# Maturing an Antibody Fv against an 8-oxo-dGTP Diphosphatase

The target is an 8-oxo-dGTP diphosphatase from an Acetobacteraceae bacterium, and the sequence shown may be one domain of it. Enzymes of this kind break down oxidized guanine nucleotides before they can enter DNA. The binder is an antibody Fv, with heavy-chain residues marked H: and light-chain residues marked L:. Every structure here is modelled, and every gain, loss or lack of change in binding is a computed estimate, not a measurement. Whether any of these antibodies really binds is unknown.

Target sequence: MTSILLVSAALLINKNNQIIITQRPQGKPLAGLWEFPGGKVETGETPEEALQRELKEELNINALVKEMEPLSFASFTYPKFHLLMPLFVIRRWTGDLTPKENQALKAISLSELKNFDMPPADIPLIPLIESFLQNEIL

Starting Fv, the first parent sequence: VH: EVQLVESGGGLVQPGGSLRLSCAASGFTLDDIMTHWVRQAPGKGLEWVSAILAYDDITYYADSVKGRFTISRDNSKNTLYLQMNSLRAEDTAVYYCARPQFPEGSNRLLIVVWGQGTLVTVSS VL: DIQMTQSPSSLSASVGDRVTITCQASQDIILSGNWYQQKPGKAPKLLIYDSRKLLTGVPSRFSGSGSGTDFTFTISSLQPEDIATYYCQQHNWTLFTFGQGTKVEIK

Backbone model:
């Protein structure tokens, strides 16, 4: 039986309609790949609670659960586990966006995402994000 | 000093199988993705396969998908390419390669190459 | 599913000439064009990454430009040691593709 790993991820959108992505640092698994910020859901947490905790730990921001809009999820089989990764849209947070884990950080337009090497699980989300943003009232 | 050394090339008949090896030194294969790239005699470079570090996710070019298998043995720090159902078109020098990335670079850049090992598929 | 087409497939030029090689991708690429040099019997060597950035130690006579589907590699003043085959390369997320190569020779 393949175990399911639940990971919560954020589509952080700033006031300039830019998306925040972070690069996994040297010495970490998948070093050099760019990803949506987030992390594992721990025992006793909802995916939203895990995302709130991870964003504070990784990026020094506080995003309230009520500010999280579910968009979609990635579902991907790795050799040792199956990844299930809900993606939440977040447009409002407090604190200064500051990488705290030696990761590189970029704010980019959606059209620039194709120029970044990303984990395989994240790639199918890109068309869904494109459709969401094209239909959004700004 | 980072080094990659390929071995296991040779002459094989169409429909046959061969396993290539790539011994890595100066780094741990489990730390970064690694690649196979081939070059037919007198022809250009063709990317063949990659394996991601740690999680062992694999990628294949369409030309080899279903016939070739990339794998890694971390205890020997060795990358493998198992080639099955070989065809004349698979005749090439096979390189293993690994990337580097400048801090903040968008892409993993293939920088370090081995010397290559020749595979000839002929009757 | 990206195809890369280089032009020309070969060229001859004199020492000191400006040499230009073009590469056209079948899909829009941004900041993803890389350029490799390969001398006979040797493994490829990365020269230019992300369309225009020189790898450390690469001579300044090499340059790259372009965006979208079209990008360009230039040798501002060809030197004898620049005899090689040059490849454009890109990858879009998980697919890696090389152009067919451009052989550069001295007249």
């Amino acid at each position: 039986m393949t175990s399911i790993l639940l990971v919560s991820a954020a589509l952080l959108i700033n006031k300039n309609n830019q998306i925040i992505i972070t690069q996994r640092p040297q010495g970490k698994p998948l070093a050099g790949l760019w990803e949506f910020p987030g992390g594992k859901v721990e025992t006793g947490e909802t995916p939203e609670e895990a995302l709130q905790r991870e964003l504070k730990e990784e990026l020094n921001i506080n995003a309230l659960v009520k500010e999280m809009e579910p968009l979609s999820f990635a579902s991907f089989t790795y050799p040792k586990f199956h990844l299930l990764m809900p993606l939440f849209v977040i447009r409002r947070w407090t604190g200064d966006l500051t990488p705290k884990e030696n990761q590189a950080l970029k704010a980019i337009s959606l059209s620039e995402l194709k120029n970044f090497d990303m984990p395989p699980a994240d790639i199918p989300l890109i068309p869904l994000i494109e459709s969401f943003l094209q239909n959004e009232i700004l | 000093e980072v080094q990659l050394v390929e071995s296991g090339g040779g002459l094989v008949q169409p429909g046959g199988s061969l396993r290539l090896s790539c011994a890595a030194s100066g780094f741990t294969l489990d730390d970064i993705m690694t690649h196979w790239v081939r070059q037919a005699p007198g022809k250009g470079l063709e990317w063949v396969s990659a394996i991601l570090a740690y999680d062992d996710i694999t990628y294949y070019a369409d030309s080899v998908k279903g016939r070739f298998t990339i794998s890694r043995d971390n205890s020997k720090n060795t990358l493998y390419l198992q080639m099955n159902s070989l065809r004349a078109e698979d005749t090439a020098v096979y390189y293993c390669a690994r990337p580097q990335f400048p801090e903040g670079s968008n892409r993993l850049l293939i920088v370090v190459w081995g010397q290559g090992t020749l595979v000839t598929v002929s009757s | 599913d990206i195809q890369m087409t280089q032009s020309p497939s070969s060229l001859s030029a004199s020492v000191g000439d400006r040499v230009t090689i073009t590469c056209q991708a079948s899909q829009d690429i941004i900041l993803s064009g890389n350029w490799y040099q390969q001398k006979p019997g040797k493994a490829p060597k990365l020269l230019i990454y992300d369309s225009r950035k020189l790898l450390t130690g690469v001579p300044s006579r090499f340059s790259g430009s372009g965006s979208g589907t079209d990008f360009t590699f230039t040798i501002s003043s060809l030197q004898p040691e620049d005899i090689a085959t040059y490849y454009c390369q890109q990858h879009n997320w998980t697919l890696f593709t090389f152009g067919q190569g451009t052989k550069v020779e001295i007249k």

Numbering runs sequentially along each chain and follows no antibody scheme. The site on the target combines a loop from Pro25 to Ala31, a greasy surface that includes Leu30, Leu33, Phe76, Tyr78, Phe81 and Pro120, and a polar edge with Lys106, Lys114, Asn115 and Asp117. In the starting model, CDR-H2 covers much of the greasy surface, CDR-H3 runs from target Gln23 to Asp117, and the light chain sits near target Lys114, Ile123 and Ile126. Each variant is compared with the parent sequence of the moment, and its mutations are carried forward only if binding is predicted to improve.

1. The first variant carries H:E103P, in CDR-H3, and is predicted to impair binding severely. H:Glu103 has no steady contact with the target, so no lost contact accounts for the drop. The model gives no reliable placement for the proline. Its rigid ring may disturb the neighboring loop residues that do touch the target. The parent sequence is unchanged.

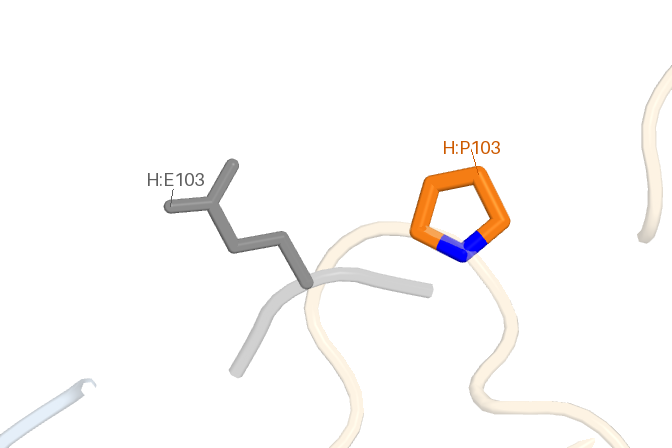
H:E103P in CDR-H3, with the variant laid onto the earlier pose and no target residue close enough to be drawn; the old side chain is gray, the new one orange, and target residues in these close-ups are blue. Throughout, dashed lines are the polar contacts of just the one model drawn; the discussion ignores those that don't recur across predictions.

2. L:T94F, in CDR-L3, is predicted to improve binding. The parent's L:Thr94 makes no steady contact, whereas L:Phe94 packs against target Leu33 and Pro120. A large aromatic side chain probably suits this greasy patch better than a small polar one. L:Phe94 joins the parent sequence.

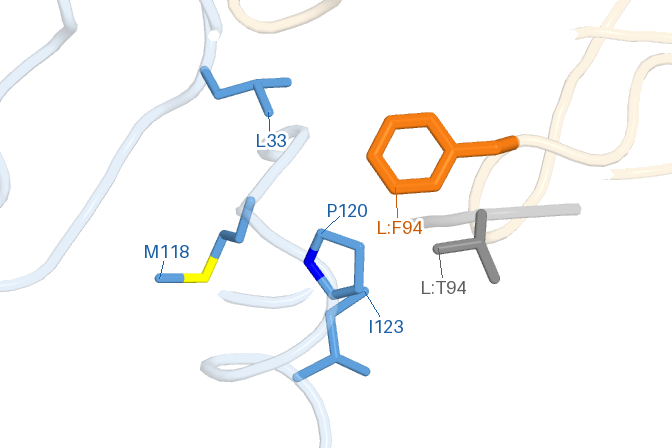
L:T94F beside target Leu33, Met118, Pro120 and Ile123.

3. H:F101G, in CDR-H3, is predicted to impair binding by a wide margin. In the parent, H:Phe101 lies against target Gln23, Gln26, Ala31 and Gly32. Glycine has no side chain with which to cover them, which likely contributes to the loss, and the variant's pose is too uncertain to read new contacts from. H:Phe101 stays.

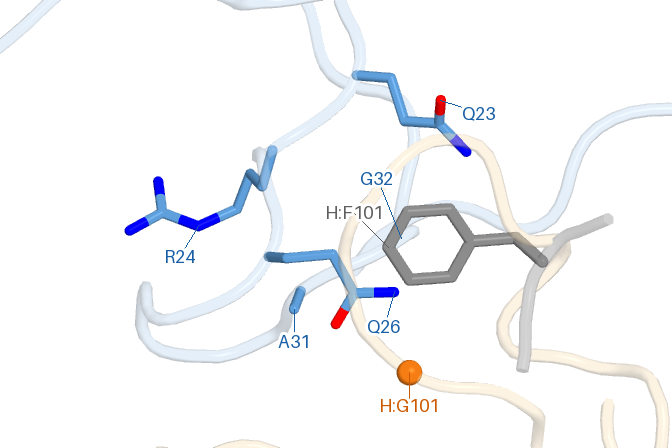
H:F101G laid onto the earlier pose, with target Gln23, Arg24, Gln26, Ala31 and Gly32.

4. Four mutations come together here: H:D56G in CDR-H2, with H:F101L, H:N106Y and H:L108I in CDR-H3. The variant is predicted to impair binding greatly. In the parent, H:Asp56 only grazes target Pro79, while H:Phe101 packs as before. H:Asn106 hydrogen-bonds to target Lys106, packs on Phe116 and pairs backbone to backbone with Asp117; H:Leu108 fills a spot by Gly32 and Leu33. With no dependable pose for the variant, the blame cannot be divided. None of the four is kept.

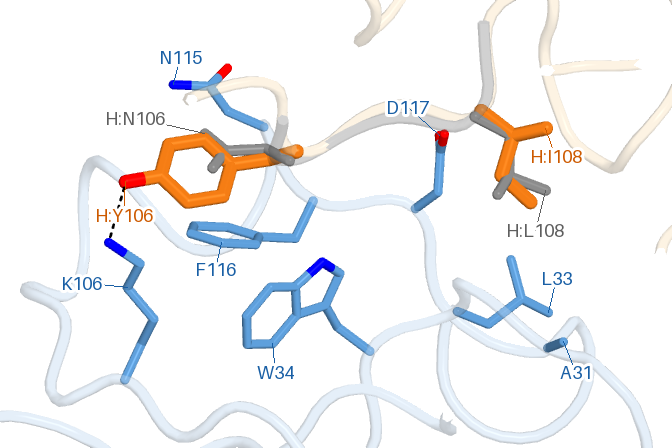
H:N106Y and H:L108I near target Ala31, Leu33, Trp34, Lys106, Asn115, Phe116 and Asp117.

5. The pair H:Y59G (CDR-H2) and H:R107Y (CDR-H3) is predicted to impair binding strongly. H:Tyr59 has only a marginal contact with target Pro120. H:Arg107 does far more: it forms a salt bridge with target Asp117 and hydrogen-bonds to the backbone of Lys114 and Asn115. Tyrosine lacks the positive charge a salt bridge needs, a likely part of the loss, although the two changes are not separated. The parent sequence stands.

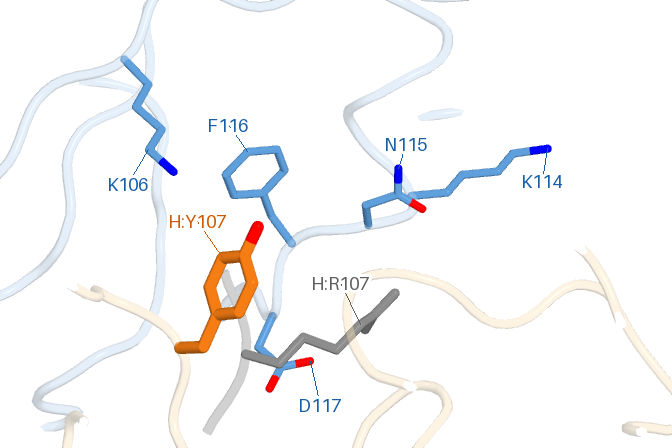
H:R107Y laid onto the earlier pose, with target Lys106, Lys114, Asn115, Phe116 and Asp117.

6. With H:Y54I in CDR-H2 and H:L108G in CDR-H3, the variant is predicted to impair binding, though less drastically than the previous one. H:Ile54 still packs on target Pro29 but no longer reaches Phe81. H:Gly108 keeps its backbone hydrogen bond to target Asp117 and loses the packing on Gly32 and Leu33. H:Phe101 also gives up its contacts with Gln23 and Gln26. Less buried side-chain surface is a reasonable explanation, but the two mutations share it. Neither is adopted.

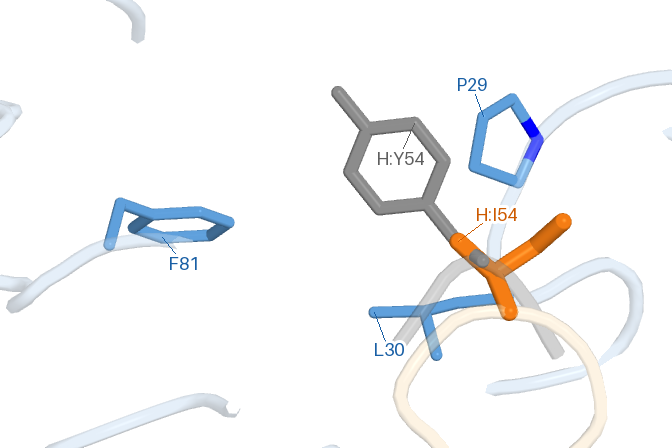
H:Y54I with target Pro29, Leu30 and Phe81.

7. H:D31Q (CDR-H1), H:L52W and H:Y54W (both CDR-H2) and H:N106I (CDR-H3) form the next variant, which is predicted to impair binding heavily. The parent's H:Asp31 touches target Gly27 and pairs backbone to backbone with Ala31, H:Leu52 packs on Leu30 and Pro120, H:Tyr54 packs on Pro29 and Phe81, and H:Asn106 bonds to Lys106. The replacements cannot be placed with confidence, so the contacts do not show which of them does the harm. All four are dropped.

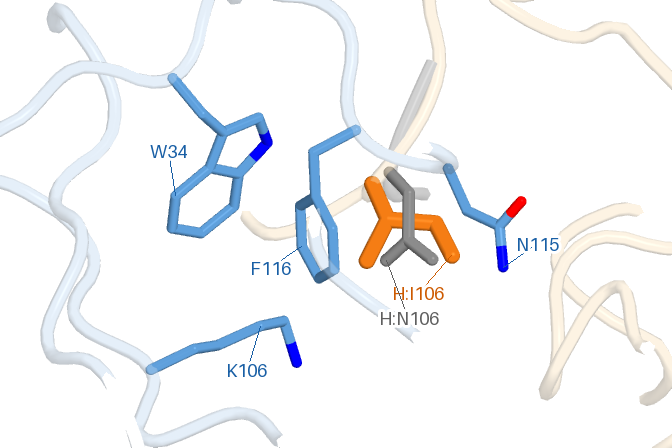
H:N106I with target Trp34, Lys106, Asn115 and Phe116.

8. Alone, H:L52D in CDR-H2 is predicted to impair binding by a large amount. This single change is informative: H:Leu52 rests on target Leu30 and Pro120, and aspartate would put a negative charge against that greasy pair. The mismatch in polarity is the probable cause, though the variant's own pose is unclear. H:Leu52 is retained.

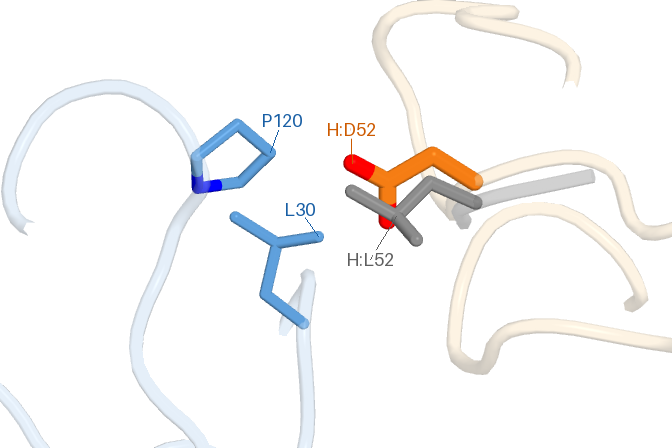
H:L52D laid onto the earlier pose, with target Leu30 and Pro120.

9. H:L52Q and H:R107L together are predicted to impair binding severely. One puts a polar side chain where H:Leu52 meets target Leu30 and Pro120; the other removes the charge that H:Arg107 uses against target Asp117. Both swaps seem poorly matched to their surroundings, but without a trustworthy pose their shares remain unknown. The parent sequence does not change.

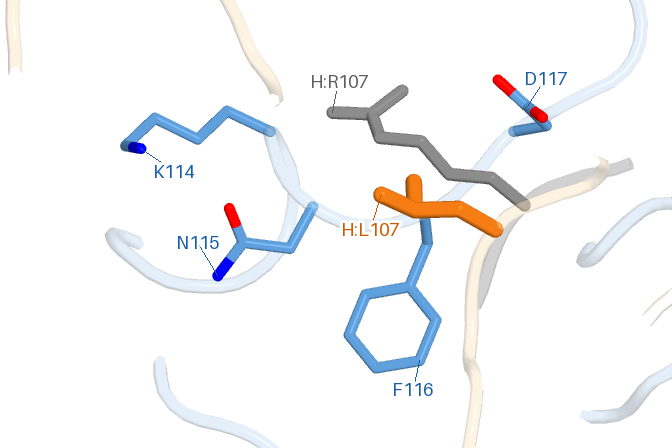
H:R107L with target Lys114, Asn115, Phe116 and Asp117.

10. L:F94I, in CDR-L3, is predicted to impair binding markedly. The parent's L:Phe94 packs on target Leu33 and Pro120. Isoleucine is also greasy, so greasiness alone does not seem to be enough; the missing aromatic ring may be what matters. No confident placement exists for the isoleucine, and L:Phe94 remains.

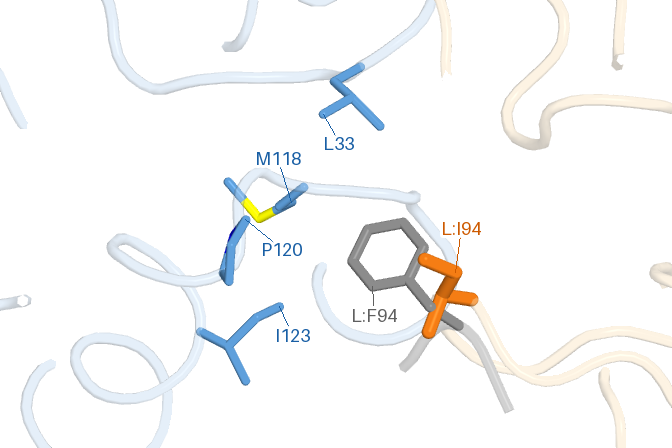
L:F94I with target Leu33, Met118, Pro120 and Ile123.

11. Combining H:D31G in CDR-H1 with H:I57V in CDR-H2 is predicted to impair binding to a large degree. H:Asp31 packs on target Gly27 and pairs with the backbone of Ala31, while H:Ile57 covers Phe76, Tyr78 and Pro79. Valine is slightly smaller than isoleucine and glycine lacks a side chain, so reduced coverage is possible. The model settles neither the new contacts nor the separate effects, and both mutations are discarded.

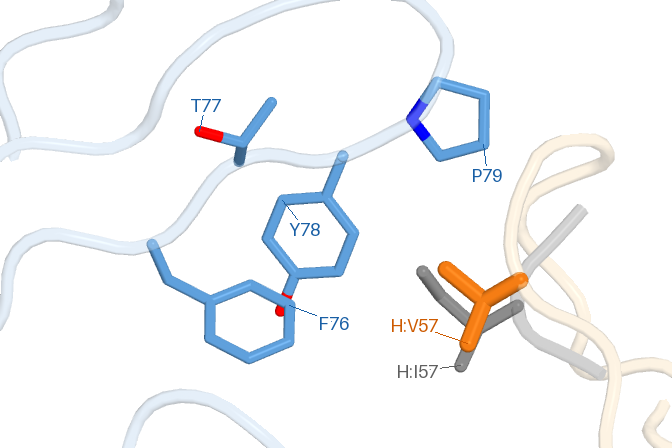
H:I57V laid onto the earlier pose, with target Phe76, Thr77, Tyr78 and Pro79.

12. The variant with H:D31E, H:L52A, H:D56Y and H:L108T is predicted to impair binding greatly. Two of these mutations trim greasy side chains: H:Leu52, which packs on target Leu30 and Pro120, and H:Leu108, which packs on Gly32 and Leu33. Lost greasy contact may therefore contribute, but four simultaneous changes and an unreliable pose prevent a firmer reading. The parent sequence is kept.

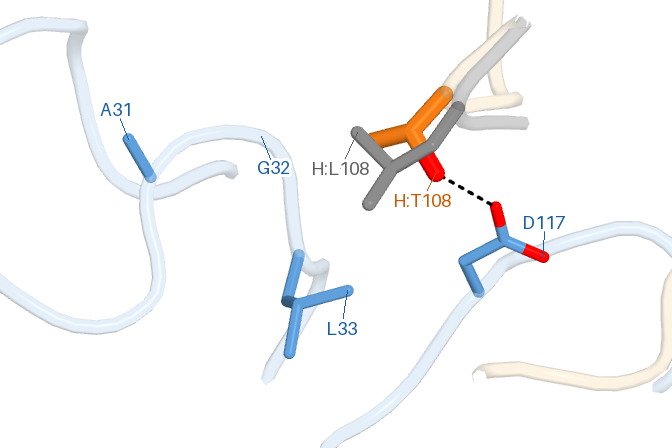
H:L108T with target Ala31, Gly32, Leu33 and Asp117.

13. H:I57M, H:G104D, H:N106P and L:I30S, taken together, are predicted to improve binding. H:Met57 keeps the contacts with target Phe76, Tyr78 and Pro79 and adds Pro120. L:Ser30, in CDR-L1, gains a hydrogen bond to Asn115 where L:Ile30 had no steady contact. H:Pro106 loses the hydrogen bonds to Trp34 and Lys106 but keeps Phe116 and the backbone pairing with Asp117, and H:Asp104 makes no steady contact. The new contacts may outweigh the lost ones, though no single mutation can claim the gain. All four enter the parent sequence.

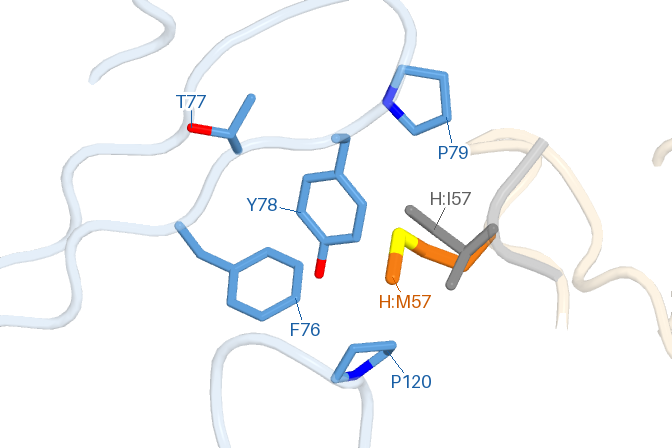
H:I57M with target Phe76, Thr77, Tyr78, Pro79 and Pro120.

14. H:P99W, at the start of CDR-H3, is predicted to impair binding severely. Neither the old proline nor the new tryptophan has a steady contact with the target. The changes appear elsewhere: H:Asp31 loses its backbone pairing with target Ala31, and H:Arg107 no longer packs on Asp117. The bulk of tryptophan may shift the binder indirectly, but these contacts do not fully explain so large a drop. H:Pro99 stays.

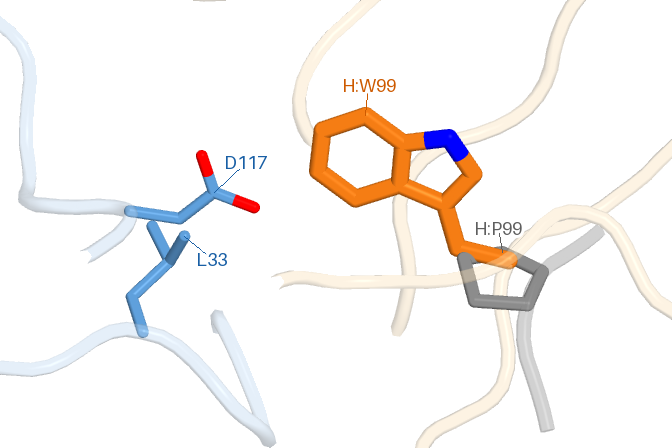
H:P99W with target Leu33 and Asp117.

15. H:D56G, H:L108N, L:N92D and L:F94Y make up a variant that is predicted to impair binding strongly. H:Asp56 now packs on target Pro79 and forms a salt bridge with Lys80, which glycine cannot do. H:Asn108 would set a polar group near Leu33, L:Asn92 has no steady contact to lose, and L:Tyr94 adds a hydroxyl to the ring facing Leu33 and Pro120. Lost charge pairing and added polarity are plausible causes, but cannot be ranked. None is carried forward.

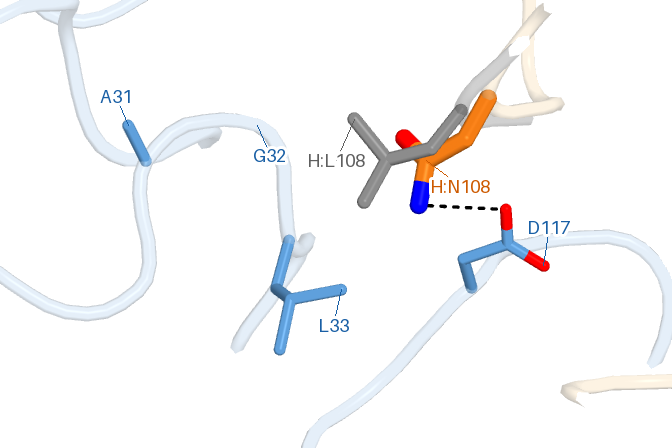
H:L108N with target Ala31, Gly32, Leu33 and Asp117.

16. H:D55L in CDR-H2 and H:Q100E in CDR-H3 are together predicted to improve binding by a large margin. H:Asp55 packs only on target Tyr78, whereas H:Leu55 packs on Leu30, Tyr78 and Phe81. Nearby, H:Asp31 gains Lys28 and Pro29, and H:Leu52 gains Leu33; H:Tyr54 loses Phe81, and L:Trp93 loses Met118. Replacing a charge with a greasy side chain fits this surface and probably helps. H:Glu100 has no steady contact, so its part is unknown. Both mutations join the parent sequence.

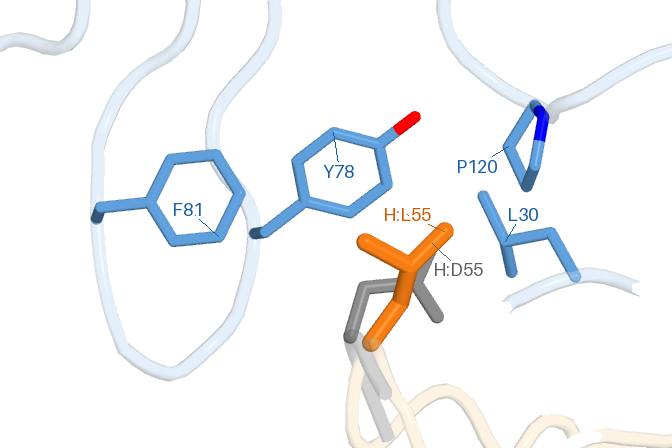
H:D55L with target Leu30, Tyr78, Phe81 and Pro120.

17. H:P106I and H:L108K, both in CDR-H3, are predicted to impair binding substantially. H:Ile106 still packs on target Asn115 and Phe116 but loses the backbone pairing with Asp117. H:Lys108 keeps Leu33 and its backbone hydrogen bond to Asp117, yet loses Gly32. Contacts also disappear from H:Asp31, H:Leu52 and H:Met57. A charged side chain in a greasy spot may be part of the problem, but the pair is not separated. The parent sequence is left as it was.

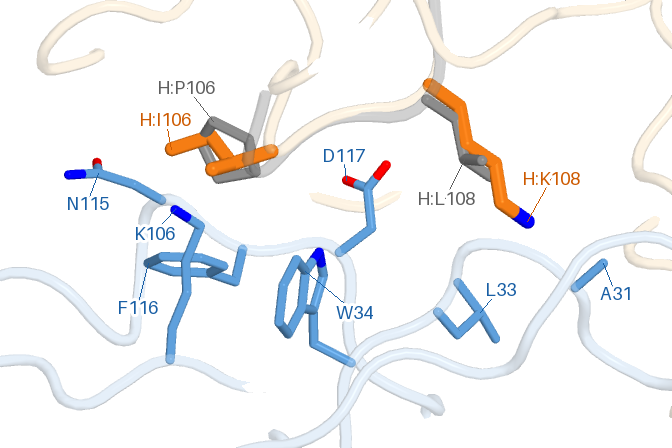
H:P106I and H:L108K with target Ala31, Leu33, Trp34, Lys106, Asn115, Phe116 and Asp117.

The best design is therefore the parent sequence formed at variant 16, and it is predicted to bind far better than the starting Fv. It carries H:D55L, H:I57M, H:Q100E, H:G104D, H:N106P, L:I30S and L:T94F.

Final Fv: VH: EVQLVESGGGLVQPGGSLRLSCAASGFTLDDIMTHWVRQAPGKGLEWVSAILAYLDMTYYADSVKGRFTISRDNSKNTLYLQMNSLRAEDTAVYYCARPEFPEDSPRLLIVVWGQGTLVTVSS VL: DIQMTQSPSSLSASVGDRVTITCQASQDISLSGNWYQQKPGKAPKLLIYDSRKLLTGVPSRFSGSGSGTDFTFTISSLQPEDIATYYCQQHNWFLFTFGQGTKVEIK

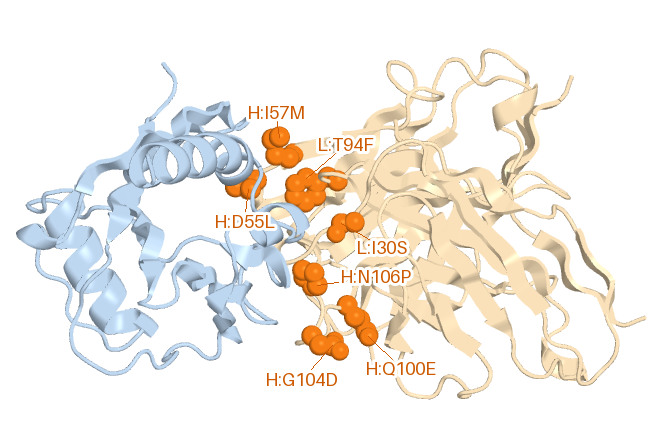
The whole final complex, with the target pale blue, the binder pale orange, and the side chains that differ from the start shown as orange spheres.

**What this target wants from a binder**

The predictions favor a greasy CDR-H2 against target Leu30, Leu33, Phe76, Tyr78, Phe81 and Pro120. Leucine at H:52 is the best supported choice: aspartate alone is predicted to be very harmful, and every variant with tryptophan, glutamine or alanine there also fares badly, though alongside other changes. Leucine at H:55 and methionine at H:57 fit the same surface, but each arrives with companions. At L:94 the case for phenylalanine is clearer, since it is predicted to improve on threonine and to surpass isoleucine, each in a single swap.

In CDR-H3, H:Phe101 should keep its large aromatic side chain, because glycine alone is predicted to be costly. H:Leu108 appears to need a greasy side chain of the right shape: isoleucine, glycine, threonine, asparagine and lysine all occur in weaker predicted variants, none tested alone. A positive charge at H:107 suits target Asp117, and both variants without it are predicted to do much worse, again with other changes present. At H:106, proline is compatible with the best design, and the side-chain hydrogen bond to target Lys106 seems dispensable.

The predictions advise against placing charge on the greasy surface, trimming the side chains that cover it, or disturbing H:Pro99 and H:Glu103, which matter in the model despite having no steady contact of their own. The roles of H:Glu100, H:Asp104 and L:Ser30 remain open until each is tested alone.